Designing a minibinder against a Rahnella DUF4123 protein

The starting design is a 63-residue minibinder that spreads two short strands and three helices across its target, a DUF4123 domain-containing protein from Rahnella.

Target sequence, possibly one domain of the protein: MPQLPDESSNVGRYMGGKGTVMNSYSDITQYLIGTTRYSAFVLVDGVQYERYYGEELQPQPGVVIPFFSTWPDSRIAFAGPWLIHLSADMSQYQKLRQLESALPSVSWIASELSSGDLVAHLQRFLNVSLPGGKTGLLRFWDPRVAKRLALMLDEQQHEDLLKNVEDWLYTVNGSTHSLKWRAAP

Starting binder: MPDLTLTDKQVDLLKDEDGKPDWIIVYDDDDDEDKTVFDMFVREAKNEDLDKEDKKIILRKLE

The binder's first strand pairs with target S129 and lays L4 and L6 against target V128, while its first helix covers target P131 and M152. A loop carries binder D22 to target R139 and R148, and the second strand pairs with target T135 and L137. The second helix rests on target F68 and I76, and the third meets target V47, E50, R51 and E56.

All structures here, and all verdicts on whether binding rises, falls or holds, come from computation rather than measurement. Each step makes mutations in the incumbent, the best design so far, and is compared with it.

1. Do P2A, D3T, D16N and F38Y together cost us anything in binding? Yes, predicted binding falls. T3 touches target V128 but gives up the aspartate's salt bridge to target R124, and A2 only grazes the surface. In the second helix, Y38 keeps the phenylalanine's contacts and adds a hydrogen bond to target R75, while N16 remains peripheral. The lost charge pair may outweigh the new bond, though no mutation is tested alone.

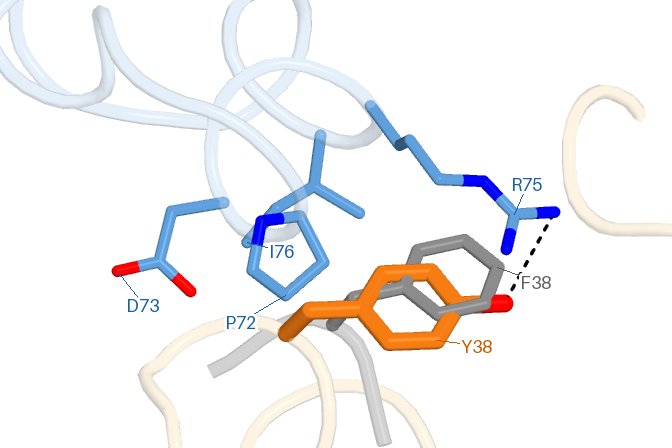
F38Y beside target P72, D73, R75 and I76, with the old side chain gray, the new one orange and target residues blue. Each close-up shows one of several predicted models, with close polar atoms joined by dashes; the text follows the consensus of the predictions, so the two can differ.

2. Does the L14I, D28E, I58M, R60Y variant weaken or strengthen the association? It is predicted to weaken it. Loop residue L14 lies against target R148, L149 and M152, whereas isoleucine, branched nearer the backbone, keeps only M152. Y60 loses the arginine's salt bridge to target E50, and M58 makes little contact. E28 gains a salt bridge to target K134, apparently too little to compensate.

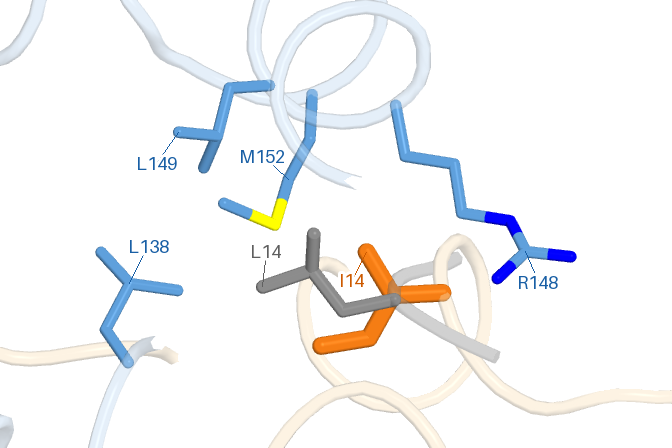
L14I with target L138, R148, L149 and M152.

3. Which direction does the affinity move with Y27K? Downward, in the model. Just past the second strand, lysine keeps the backbone hydrogen bond to target T135 and adds side-chain contact with it. Elsewhere, binder V11 leaves target P131, and the backbone bonds to target R139 change partners. These contacts do not clearly explain the decline.

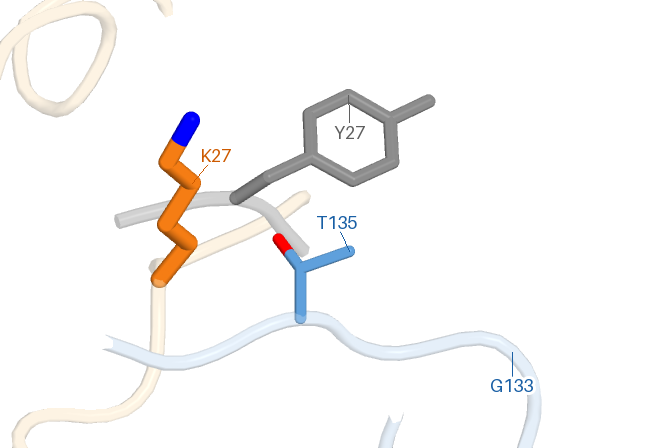
Y27K near target G133 and T135.

4. How would we characterise the effect of P2K, Q10K, I24F and D28F? Strongly unfavourable: predicted binding drops sharply, and the binder cannot be placed reliably. In the incumbent, Q10 hydrogen-bonds to target Q157 and the backbone of M152, and I24 pairs with target L137. Lysine cannot accept hydrogen bonds as glutamine can, and phenylalanine may crowd the paired strands, but both explanations are conjecture.

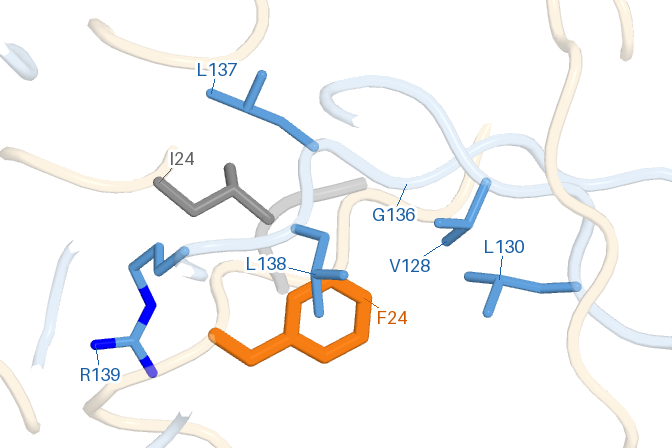
I24F laid onto the earlier design's pose, with target V128, L130, G136, L137, L138 and R139.

5. If D51E were the only difference from the incumbent, would binding remain the same? Yes, it is computed to stay about the same. The loop aspartate forms a salt bridge with target R51, while the longer glutamate finds no lasting partner. That bridge seems to contribute little, as is common for charge pairs exposed to water.

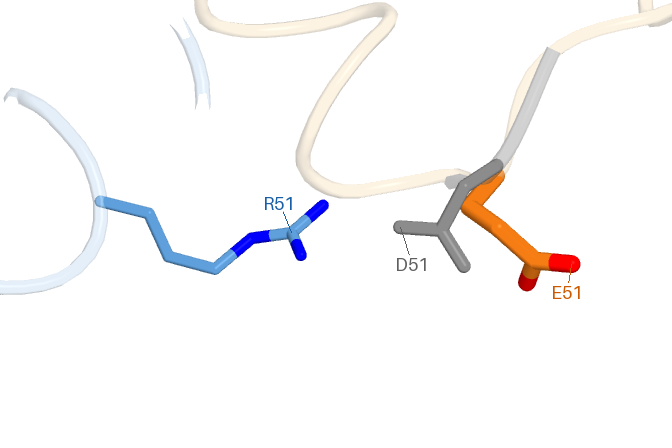
D51E and target R51.

6. Should I expect L4F, L14E, V26L and F38K to boost binding? No, expect a steep decline, with no trustworthy bound arrangement. L14 and F38 cover largely nonpolar surface, including target M152 and I76, where a charge would be costly to bury. L4 and V26, both in strands, are replaced by larger residues that may not fit. Any of these could be responsible.

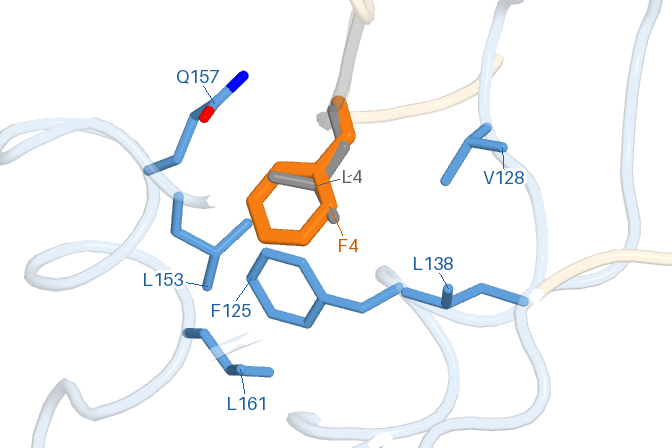
L4F among target F125, V128, L138, L153, Q157 and L161.

7. Do L4I, D22T, W23D and D54T cost us anything? No, the design gains predicted binding and becomes the incumbent. I4 keeps the leucine's contacts with target F125, V128, S129 and Q157, and T54 still touches target V47. The larger change is in the loop. T22 largely withdraws, and D23 takes over the backbone bond to target R139, the contact with V145 and the salt bridge to R148. Binder I24 now covers target L130 and G136, where W23 used to lie. This rearrangement may suit the site better, but the four mutations share the credit.

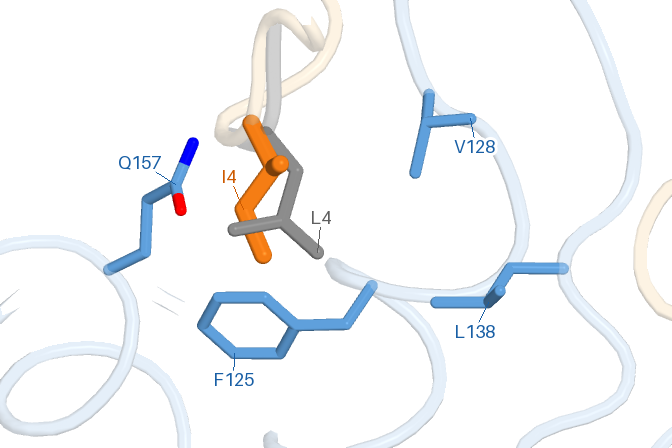
L4I with target F125, V128, L138 and Q157.

8. Does the E44W variant weaken or strengthen the association? It strengthens it in the prediction, and W44 is carried forward. The glutamate in the second helix has no persistent partner, whereas tryptophan lies against target R139. A broad aromatic ring suits arginine, offering both nonpolar contact and possible attraction to its positive charge. As the only mutation, it earns the credit, although new contacts of binder F41, D51 and I58 may contribute.

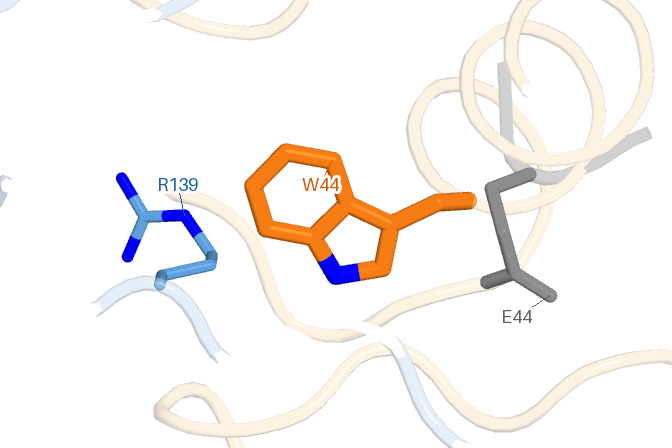
E44W beside target R139.

9. Which direction does the affinity move with K15M, I24V, Y27H and I57N? Sharply downward, by computation. M15 loses a backbone hydrogen bond to target R148, and the smaller V24 no longer reaches target L138. H27 keeps its backbone bond to target T135 but loses the tyrosine's hold on target N127. In the third helix, polar N57 gives up the isoleucine's packing against target V47, E50 and R51. Losses spread across the interface probably add up.

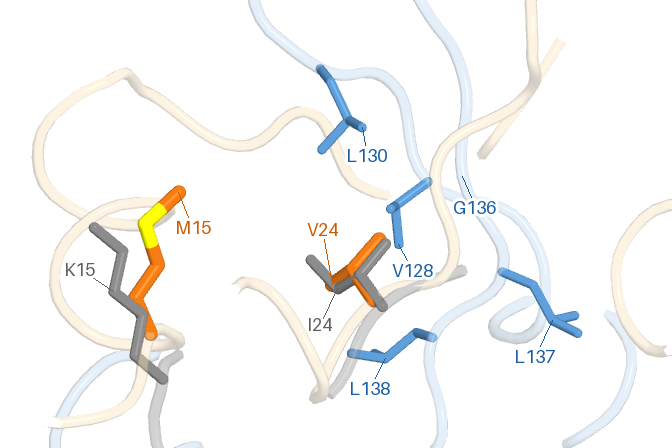
I24V and K15M, with target V128, L130, G136, L137 and L138.

10. How would we characterise the effect of L14W? Unfavourable: modelled binding suffers. Tryptophan keeps target M152 and reaches target L138 and L149, but loses the leucine's contact with target R148. Touching more of the target is evidently not enough. One inference is that this spot suits the size and shape of leucine better than a large, rigid ring.

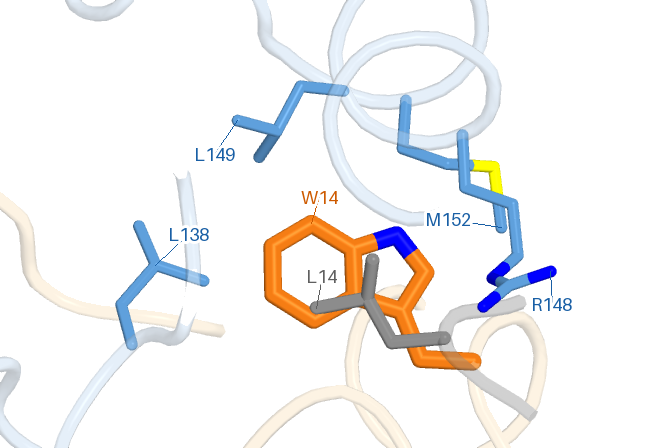
L14W with target L138, R148, L149 and M152.

11. If P2Y, L14F, D32W and D51E were the only differences, would binding remain the same? No, it is predicted to decrease. Y2 spreads over target N127, V128, S129 and T135, and E51 forms salt bridges with target R51 and R144. F14 keeps the leucine's partners, and W32 stays out of the interface. These mostly added contacts do not explain the decline. Another ring at position 14 is a suspect, but it is not isolated.

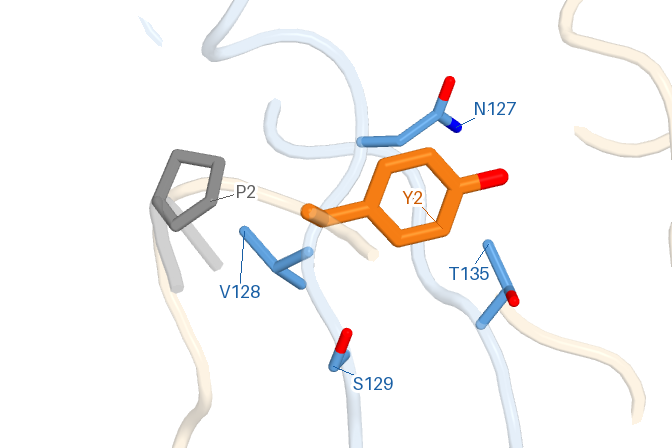
P2Y with target N127, V128, S129 and T135, the old binder laid onto the new pose.

12. Should I expect P21Q and D28Y to boost binding? No, expect little change, so neither is kept. Both loop positions lack stable contact with the target before and after, which probably leaves their side chains little to influence.

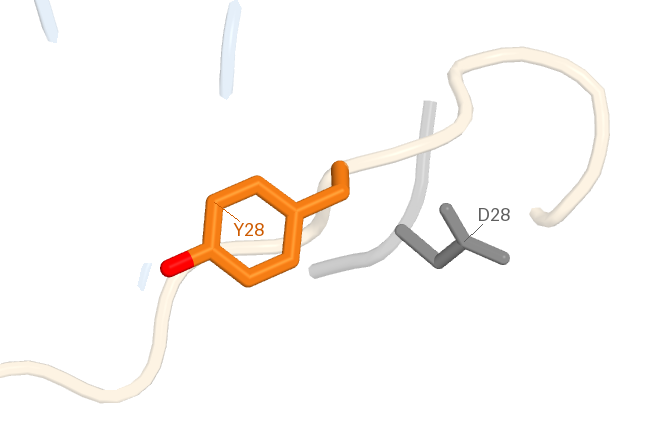
D28Y, with no target residue close enough to draw.

13. Do V26P and Y27K together cost us anything? No, predicted binding improves, and the pair joins the incumbent. The gain is hard to read from the contacts: P26 loses the valine's packing against target L130, and K27 loses target N127 while keeping the backbone bond to T135. Elsewhere, binder V37 gains target L137 and binder R60 forms a salt bridge with target E56. Proline may stiffen the end of the second strand in a useful shape. Y27K alone is unfavourable in step 3, so its effect may depend on the proline or on the mutations adopted since.

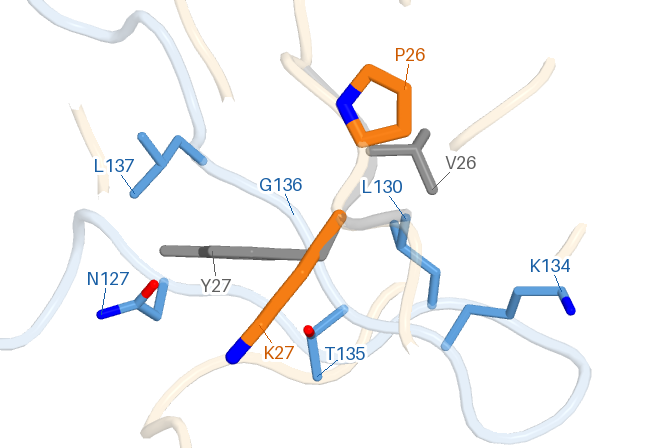
Y27K and V26P, with target N127, L130, K134, T135, G136 and L137.

14. Does the D18Y variant weaken or strengthen the association? It does neither appreciably in the model, and the incumbent stands. Neither aspartate nor tyrosine engages the target from this loop position. Unlike W44, the new ring finds nothing to lie against.

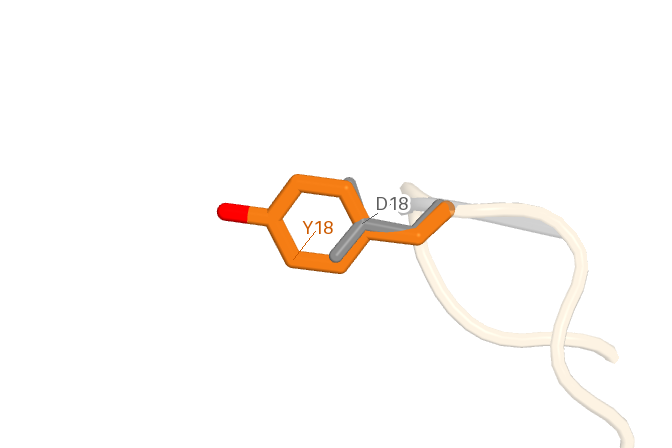
D18Y, with no target residue near enough to show.

15. Which direction does the affinity move with D28Y alone? Nowhere much; the computed affinity stays put, and D28 is retained. As in step 12, both side chains stay clear of the target, so the position appears tolerant of this exchange.

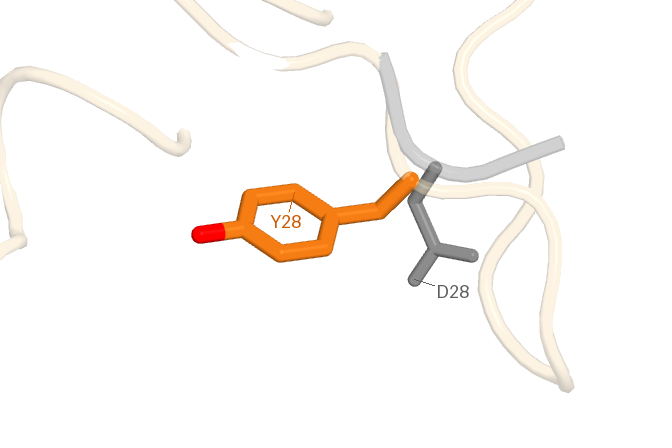
D28Y, with no target residue within drawing range.

16. How would we characterise the effect of D3K, D8L, Q10L and E17H? Very unfavourable: predicted binding falls steeply, and the binder shifts position. K3 reverses the charge that pairs with target R124 and loses contact. L10 cannot make the glutamine's side-chain hydrogen bonds near target M152 and Q157, and moves to target P131. L8 leaves P131 to pair with target S129, while H17 remains marginal. The binder's N-terminal segment appears to slip out of register, plausibly because its polar anchors are gone.

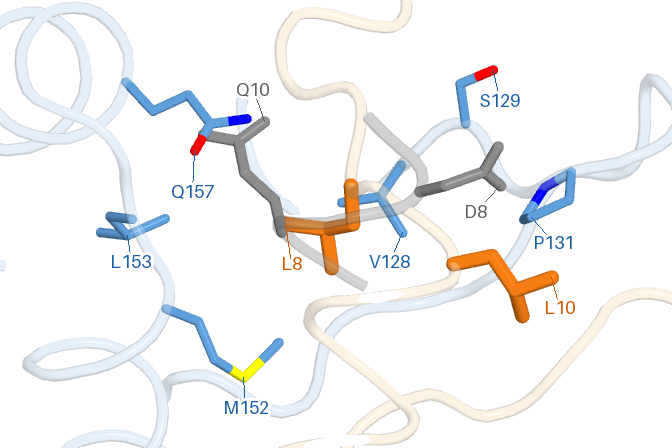
Q10L and D8L with target V128, S129, P131, M152, L153 and Q157, the old binder laid onto the new pose.

17. If I4H and E53W were the only differences, would binding remain the same? Yes, roughly, according to the prediction, and neither is adopted. H4 keeps target F125 and the strand pairing with S129, trading contact with target V128 and Q157 for a hydrogen bond to the backbone of R124. W53 touches target R51 just as the glutamate does. The gains and losses may simply cancel.

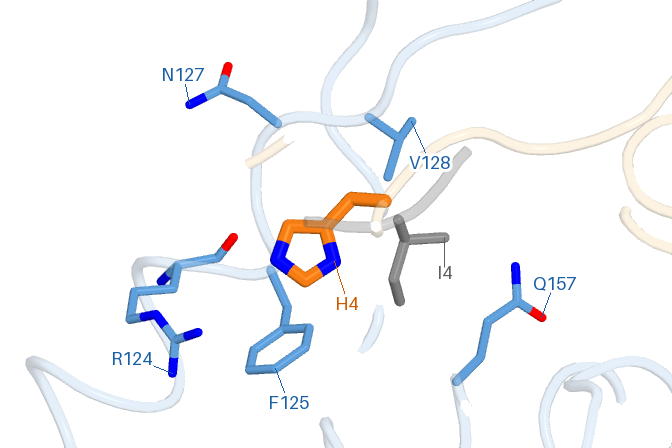
I4H with target R124, F125, N127, V128 and Q157.

18. Should I expect D18H and G19E to boost binding? No, expect a decline. H18 stays away from the target, while E19 gains packing and a salt bridge with target R148. However, binder K15 loses its backbone bond to that arginine, and binder V37 and M40 leave target L137. Glycine may permit a loop shape that glutamate disfavours, though the two mutations are not separated.

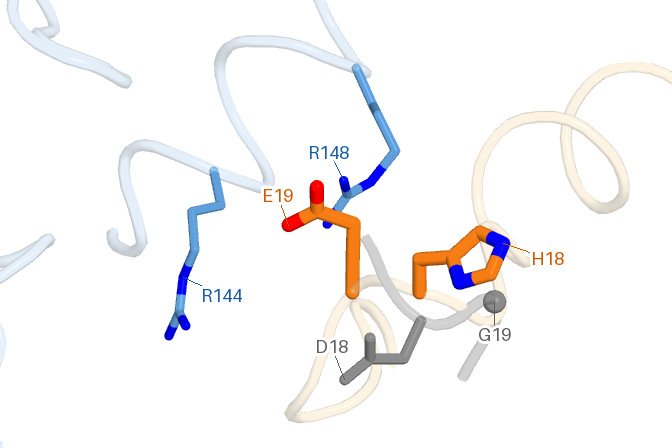
G19E and D18H with target R144 and R148, the old binder laid onto the new pose.

The best design is the incumbent from step 13, carrying L4I, D22T, W23D, V26P, Y27K, E44W and D54T. It is predicted to bind far better than the start, and its interface is modelled with confidence.

Final binder: MPDITLTDKQVDLLKDEDGKPTDIIPKDDDDDEDKTVFDMFVRWAKNEDLDKETKKIILRKLE

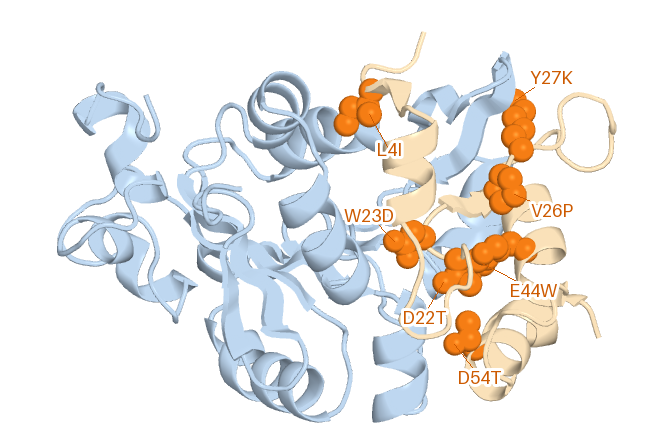
The whole final complex, with the target pale blue, the binder pale orange and side chains that differ from the start as orange spheres.

For this target, the predictions favour a binder that pairs its backbone with the exposed strands: binder positions 4 and 6 with target S129, 25 with L137, and 27 with T135. Moderately sized nonpolar side chains cover the adjoining surface, with I4 and L6 on target V128, L14 on M152, and I24 on L130. The helices add V37, F38 and F41 around target F68 and I76, and I57 near target V47. The clearest single gain is tryptophan at 44 against target R139.

The favoured polar groups are an acid at 3 for target R124, glutamine at 10 for target Q157, an acid at 23 for target R148, and basic residues at 60 and 61 for target E50 and E56. Proline at 26 with lysine at 27 is supported only as a pair. Most of these preferences rest on contacts and grouped mutations, so they are less certain than that for W44.

The predictions argue against tryptophan at 14 and, more tentatively, against other replacements there, charges on the nonpolar patches, resizing I24, and removing D3, Q10 or G19. Tyrosine at 18 or 28 offers no predicted gain, and an extra salt bridge or a wider footprint does not by itself improve modelled binding.